The target is a DUF2057 domain-containing protein from Ferrimonas.

Target sequence: MKTLFSAMIIATSAFSASAATLSLPSSVWATSLNGEPVSPFASELPIGNGTQVVELRYSELLQLNPEDHEMVTSAPLYLSFNEDGSEQYQLLLPDLEDEQAVRQFAAKPRFTLRSEHGTLTSSQLGLSDMLVAFARMQAQHH

Starting nanobody, numbered sequentially along the chain: QVQLQESGGGLVQPGGSLRLSCAASGTIYSLLFMGWYRQAPGKERELVASIMPRGKTKYAESVEGRFTISRDNVKNTLYLQMNSLKPEDTAMYYCRDFRYKSWGQGTQVTVSS

Predicted structure:
Amino acid sequence: MKTLFSAMIIATSAFSASAATLSLPSSVWATSLNGEPVSPFASELPIGNGTQVVELRYSELLQLNPEDHEMVTSAPLYLSFNEDGSEQYQLLLPDLEDEQAVRQFAAKPRFTLRSEHGTLTSSQLGLSDMLVAFARMQAQHH
Amino acid sequence: QVQLQESGGGLVQPGGSLRLSCAASGTIYSLLFMGWYRQAPGKERELVASIMPRGKTKYAESVEGRFTISRDNVKNTLYLQMNSLKPEDTAMYYCRDFRYKSWGQGTQVTVSS
């Protein structure tokens, strides 16, 4: 951070460089970024340096008949990746053309992450897998 | 739990416009998964428009191009802008949070010459 601390607090994307962003598909929304809450309405997330961790959900409204609809929402998914110096990242969905595809995807979401350099490697873990990964990391510090 | 209050209905001539509002009660609430339904006399309730957290909208074919769903996340208010109204749009209009089963009291829209 610059020495000025000129109260470029959080509004402070610190005018030092253009911030990188991650764009989300319309049926995907985020609840946290790097452990901090974010607005579920945000269409883009600011991407910082190093490893990024985004908590995501997928939601779709299924029409069962004209009067009857069901909201299908995934459990939280933790997407983790190392930024590659790109200014723009994009999260992509596969084509989900029917109710069964939507339900199957929501049960175990899997996204493609792209940067300016092509498809970017990411870890995409549900809560239980995330907890196992965290426990494994803790054990390695013995 | 959330309570929803619709308003903005009324009597309007064909070709006119109305803007419906749906206010959520409570101090902390986000209008994430919202929609407008309508029920005409003698008909079943039908979905008119829906909006998702990321702004994805869907409309019934009969209203597409004439109605616009939107929300103001600061005021926690959902809107339905209805333009080019037709007699066939006469109905009780309800807002709904798809996460819950509850319905509001509705607001009457009457399109008549």
């Amino acid at each position: 951070m610059k020495t000025l601390f000129s109260a470029m607090i959080i509004a402070t994307s610190a005018f030092s460089a253009s911030a990188a962003t991650l764009s989300l598909p319309s049926s995907v929304w985020a609840t946290s970024l790097n452990g901090e809450p974010v607005s579920p309405f945000a269409s883009e997330l600011p991407i910082g340096n190093g490893t990024q961790v985004v908590e995501l959900r997928y939601s779709e409204l299924l029409q069962l008949n004209p009067e009857d609809h069901e909201m299908v929402t995934s459990a939280p998914l933790y997407l983790s990746f190392n930024e590659d110096g790109s200014e723009q990242y994009q999260l992509l969905l596969p084509d989900l053309e029917d109710e069964q595809a939507v339900r199957q995807f929501a049960a175990k979401p899997r996204f493609t992450l792209r940067s300016e350099h092509g498809t970017l490697t990411s870890s995409q873990l549900g809560l239980s897998d995330m907890l196992v990964a965290f426990a494994r990391m803790q054990a390695q510090h013995h | 739990q959330v309570q929803l209050q619709e308003s903005g209905g009324g009597l309007v001539q064909p070709g006119g416009s109305l803007r419906l509002s749906c206010a959520a009660s409570g101090t902390i609430y986000s209008l994430l998964f919202m929609g407008w339904y309508r029920q005409a006399p003698g008909k079943e309730r039908e979905l008119v428009a829906s909006i998702m957290p990321r702004g994805k909208t869907k409309y019934a074919e009969s209203v597409e191009g004439r109605f616009t769903i939107s929300r103001d996340n600061v005021k926690n208010t959902l809107y339905l802008q209805m333009n080019s109204l037709k007699p066939e749009d006469t109905a009780m209009y309800y807002c709904r949070d798809f996460r819950y089963k509850s319905w509001g009291q509705g607001t009457q829209v009457t399109v008549s010459s």

All structures here are computed, and each edit's effect is judged from a predicted score for the interface, not measured.

The first trial, Phe98His in CDR3, gives a better predicted binder and becomes the reference. Both rings rest against the target's Leu61 and Met71, while binder Met52 picks up target Ser59 and Glu60. A smaller, more polar ring may suit this spot, though its unchanged partners leave the reason open.

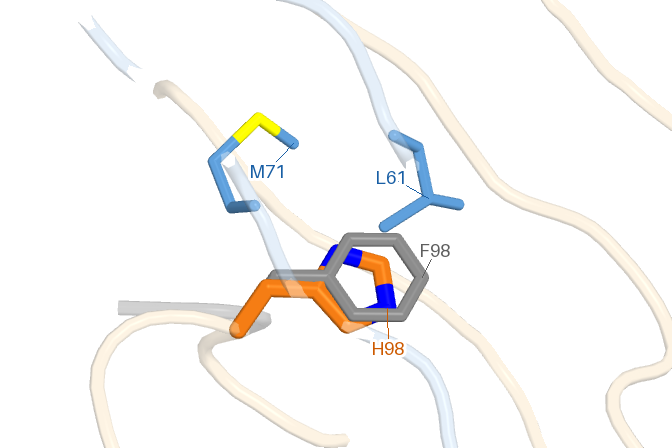
Phe98His beside target Leu61 and Met71, with the old side chain gray, the new one orange and target residues blue. The close-ups each come from a single predicted structure, whose polar contacts are dashed; the text counts only contacts that most of the models share.

Arg54His, in CDR2, is level by the score and is not kept. Arginine hydrogen-bonds to the target backbone at Leu24, Pro25, Val28 and Ala42. Histidine bonds at Pro25, Ser26 and Val28, apparently an adequate substitute despite touching less of the surface.

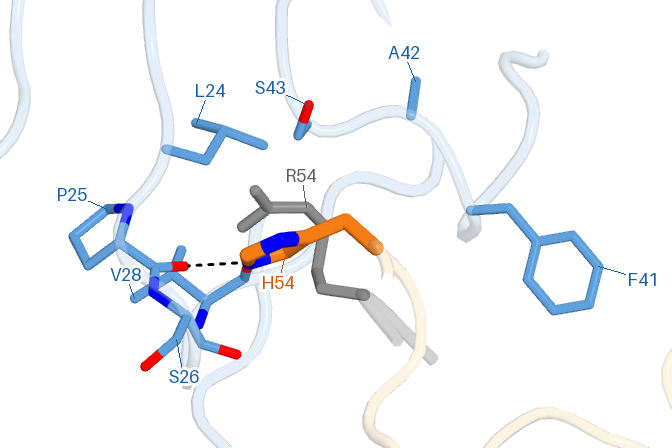
Arg54His with target Pro25, Ser26, Val28 and Ala42.

Arg54Lys is strongly disfavored by the calculation, and the nanobody can no longer be placed reliably. Positive charge seems insufficient: lysine's single amino group probably cannot reproduce the spread of backbone hydrogen bonds from arginine's flat guanidinium.

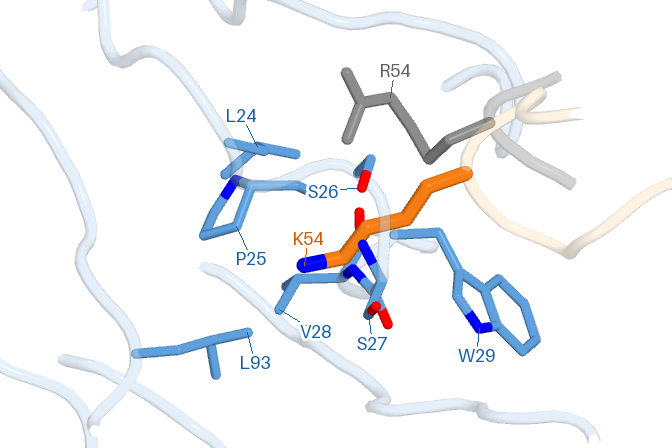
Arg54Lys, laid onto the earlier design's pose, near target Leu24, Pro25 and Val28.

Pro53Gln + Lys56Asn is far inferior by the score, with no dependable binding mode. In the reference, these CDR2 residues supply a contact with target Trp29 and a salt bridge to target Glu60, respectively. Either substitution could be responsible.

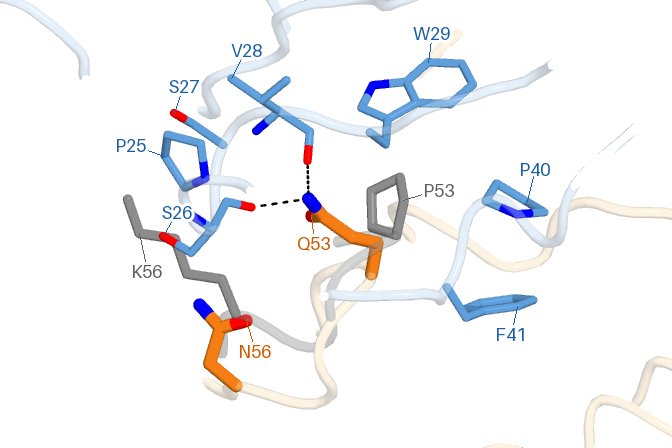
Pro53Gln + Lys56Asn near target Ser26, Trp29, Pro40 and Phe41.

Leu32Phe + Arg54Ile makes a much poorer predicted binder, again of uncertain placement. Leu32, in CDR1, had nestled against target Trp29, Pro40 and Phe41, where a ring may be too bulky. Isoleucine's side chain cannot make Arg54's hydrogen bonds. The two effects cannot be separated here.

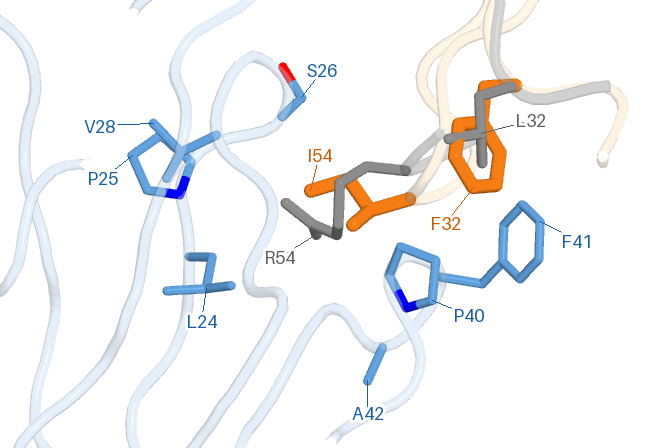
Leu32Phe + Arg54Ile with target Pro25, Val28, Pro40 and Phe41.

Pro53Val + Arg54His is favored by the calculation, and both edits enter the reference. Proline contacted only Trp29 on the target, whereas valine also reaches Pro40 and Phe41. His54 bonds to the target backbone at Val28 and Phe41, and binder Lys56 gives up its salt bridge. Since Arg54His alone was neutral, the gain likely comes from valine's broader hydrophobic contact or from the pairing.

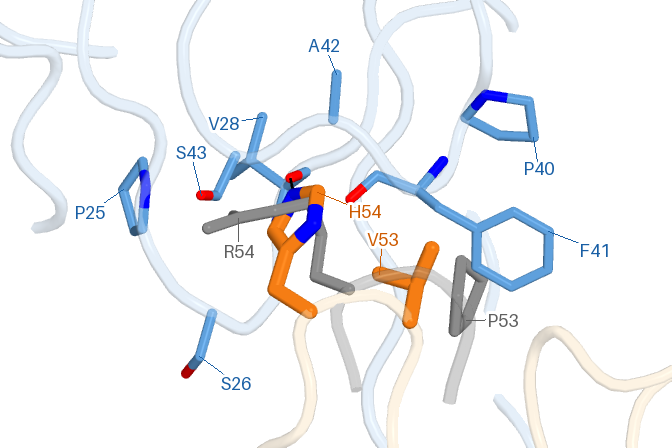
Pro53Val + Arg54His with target Val28, Pro40 and Phe41.

With His54Asn, the design is a far poorer predicted binder. Histidine's bonds to the target backbone at Val28 and Phe41 give way to one at Pro25, and binder Val53 and Leu47 lose target Phe41 and His69, respectively. The shorter amide may be unable to bridge both sides of this site.

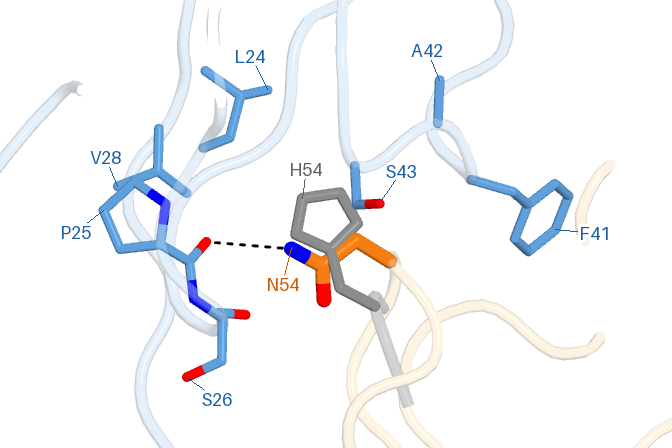
His54Asn with target Pro25, Val28 and Phe41.

Leu31Ile + Ser50Ile is inferior by the score. Leu31 in CDR1 and Ser50 in CDR2 only graze the target, at Phe41 and Leu61 respectively, and the isoleucines press more fully against those partners. The added hydrophobic contact does not explain the decline.

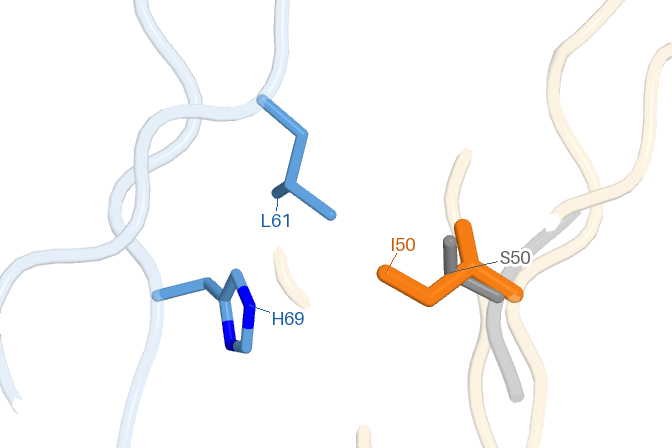
Ser50Ile near target Leu61 and His69.

The calculation strongly disfavors Val53Leu. Valine sits against target Trp29, Pro40 and Phe41; leucine keeps Trp29 but shifts toward Ser26, Ser27 and Val28. Binder His54 meanwhile loses Trp29 and gains a backbone bond to target Pro25. The longer side chain seems not to fit where valine does.

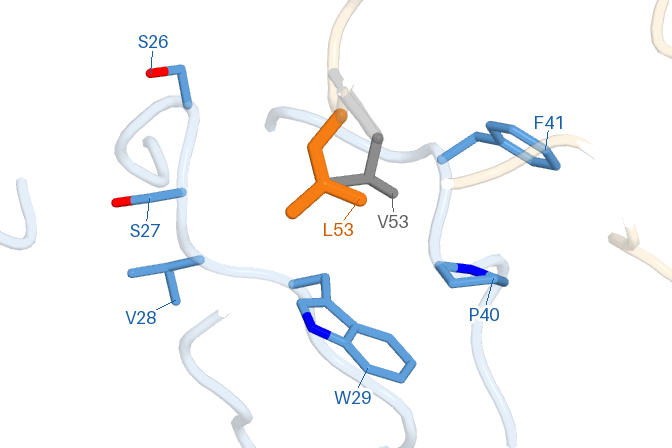
Val53Leu with target Ser26, Ser27, Val28, Trp29, Pro40 and Phe41.

Leu31Ile by itself yields a poorer predicted binder. Either isomer merely brushes target Phe41, but binder Val53 now loses both Pro40 and Phe41. Branching next to the backbone may disturb CDR1 and the adjacent CDR2, and this edit could account for the earlier decline alongside Ser50Ile.

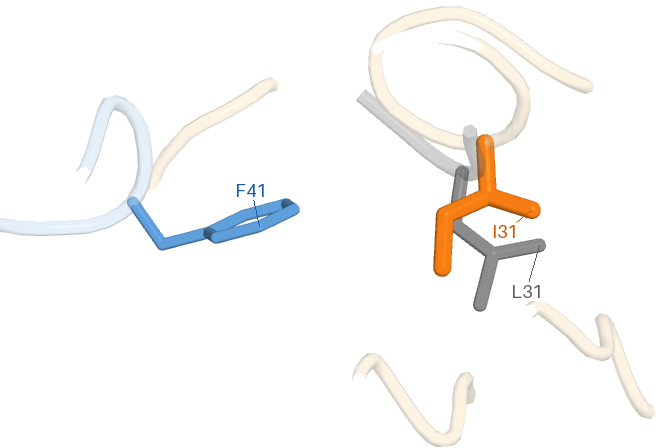
Leu31Ile beside target Phe41.

Leu32Trp comes out far inferior by the score. Tryptophan meets the same target residues as leucine, Trp29, Pro40 and Phe41, so the contacts offer no explanation. Crowding of the large indole among those rings is plausible.

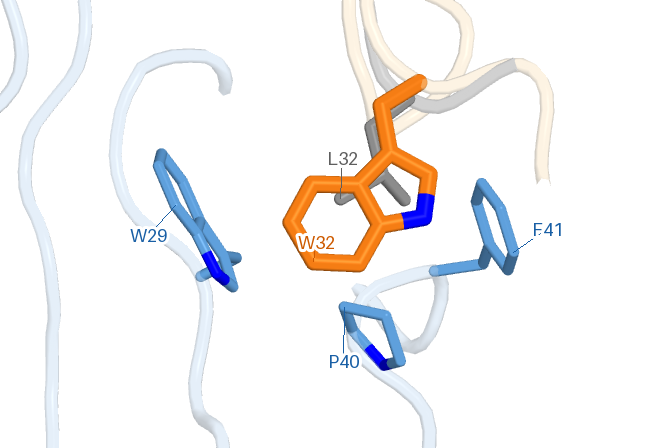
Leu32Trp with target Trp29, Pro40 and Phe41.

Leu32Asp + His54Arg is heavily disfavored by the calculation, leaving no trustworthy pose. Aspartate brings a charge to the hydrophobic patch that Leu32 covered, which makes it the natural suspect. However, Arg54 was tolerated next to Pro53 and has not been tried alone next to Val53, so neither edit is cleared.

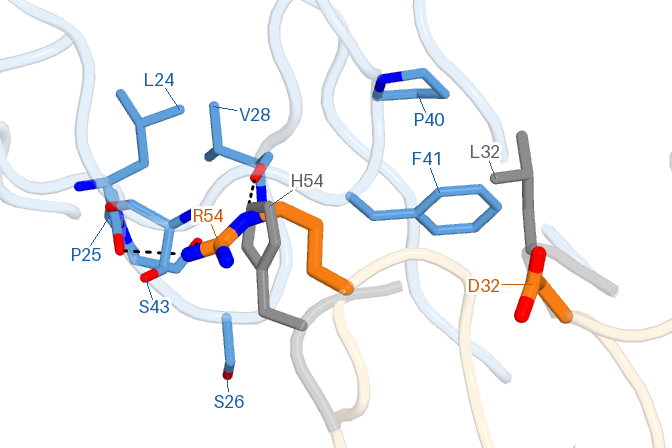
Leu32Asp + His54Arg with target Val28, Pro40 and Phe41.

Arg99Leu, in CDR3, is superior by the score and is carried into the reference. The arginine lay close to target Arg57, positive against positive. Leucine removes that pairing and settles onto target Trp29 and Thr73, while binder Tyr29 gains target Thr31. Relief of repulsion and new nonpolar contact probably both help.

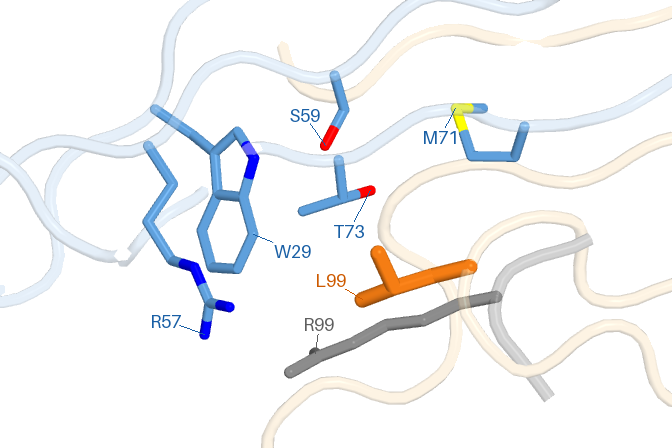
Arg99Leu with target Trp29, Arg57 and Thr73.

Leu99Phe is neither favored nor disfavored, so leucine stays. The ring holds on to target Trp29 but not Thr73. This suggests that being uncharged and lying against Trp29 matter more here than exact shape.

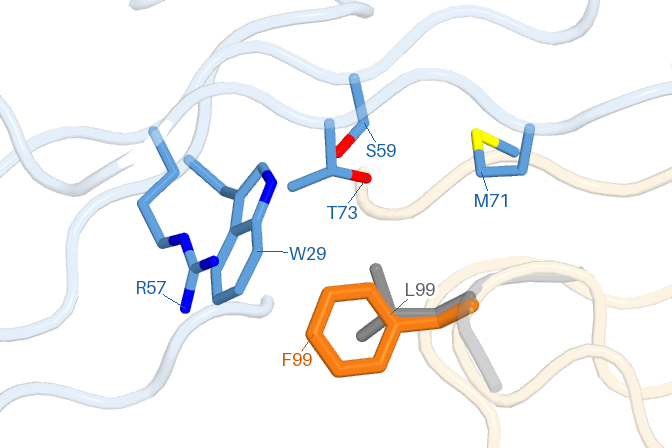
Leu99Phe with target Trp29, Arg57 and Thr73.

His54Asp produces a much poorer predicted binder. In the current reference, histidine bonds to the target backbone at Pro25, Val28 and Phe41; aspartate loses all of these and only touches Ser26. A carboxylate cannot donate hydrogen bonds, a likely handicap if the site presents mainly backbone carbonyls.

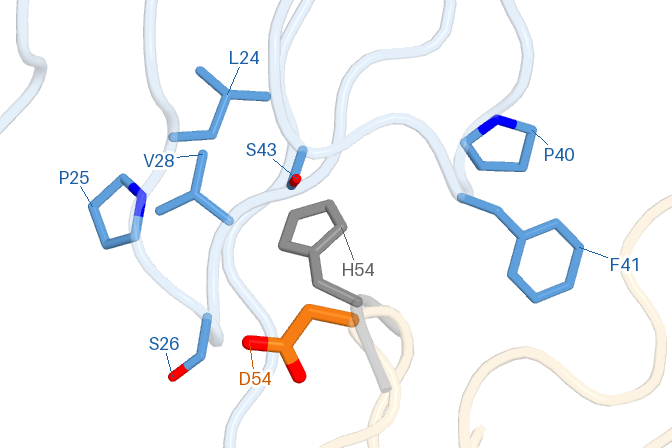
His54Asp with target Pro25, Ser26, Val28 and Phe41.

The calculation favors Met52Gly, in CDR2, which joins the reference. Methionine by now leans on target Ser27, and glycine makes no consistent contact, so the benefit is presumably indirect. Less bulk or a freer backbone may help seat the neighboring Val53 and His54.

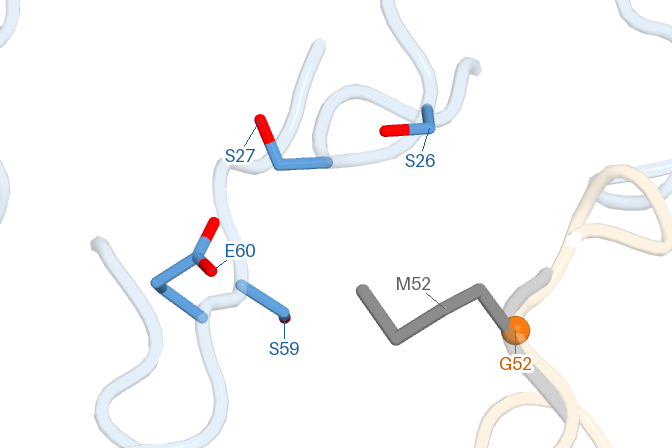
Met52Gly near target Ser26, Ser27, Ser59 and Glu60.

Ser30Thr, in CDR1, leaves the score about where it was and is not adopted. Both residues scarcely reach target Phe41, so the extra methyl probably has little to act on.

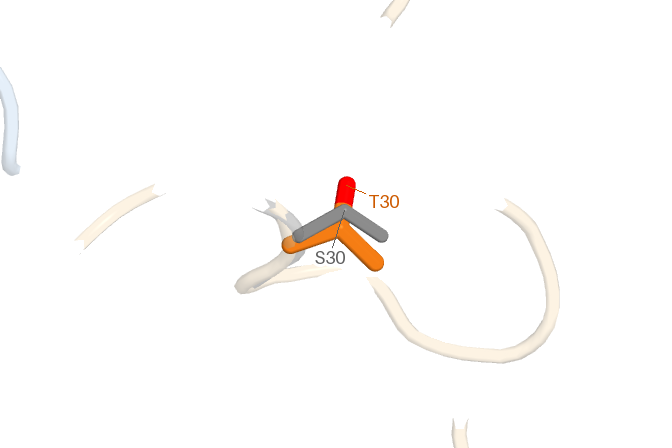
Ser30Thr, with no target residue close enough to be drawn.

His54Lys is far inferior by the score. Lysine bonds to the target backbone at Val28 and Pro40, but gives up histidine's bonds at Pro25 and Phe41 and its contact with Trp29. As with Arg54Lys, a flexible amine seems a poor substitute for a broad, flat donor.

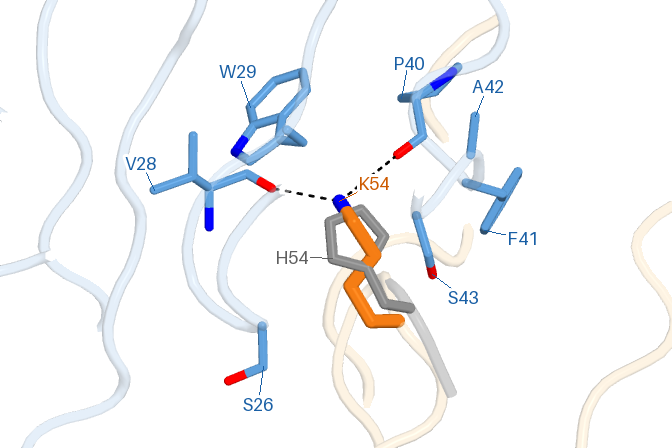
His54Lys with target Val28, Trp29, Pro40 and Phe41.

The best design overall is Met52Gly + Pro53Val + Arg54His + Phe98His + Arg99Leu, a far better predicted binder than the start, with a confidently modelled interface.

Final sequence: QVQLQESGGGLVQPGGSLRLSCAASGTIYSLLFMGWYRQAPGKERELVASIGVHGKTKYAESVEGRFTISRDNVKNTLYLQMNSLKPEDTAMYYCRDHLYKSWGQGTQVTVSS

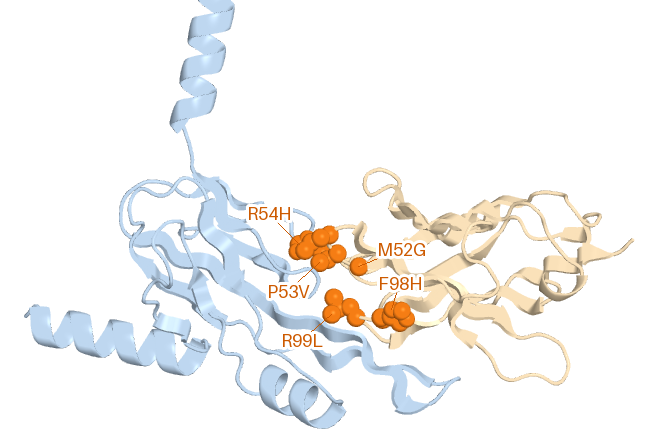
The final complex, with the target pale blue, the binder pale orange and the side chains that differ from the start as orange spheres.

For this target, the predictions favor covering the hydrophobic surface around Trp29, Pro40 and Phe41 with modestly sized aliphatic side chains: leucine at binder position 32 and valine at 53. Binder position 54 does best with a broad, flat hydrogen-bond donor facing the target backbone around Pro25 and Val28, either histidine or, at least next to Pro53, arginine. Glycine is preferred to methionine at 52.

On the target's strands, the calculation prefers binder His98 against Leu61 and Met71, and leucine or phenylalanine at binder position 99 against Trp29. The binder's Phe33 also lies on target Trp29, Ser59 and Met71, though it is never varied. The binder residues to avoid, by these predictions, are lysine, asparagine or aspartate at 54, leucine at 53, tryptophan at 32, isoleucine at 31, and arginine at 99, where it faces the target's own Arg57.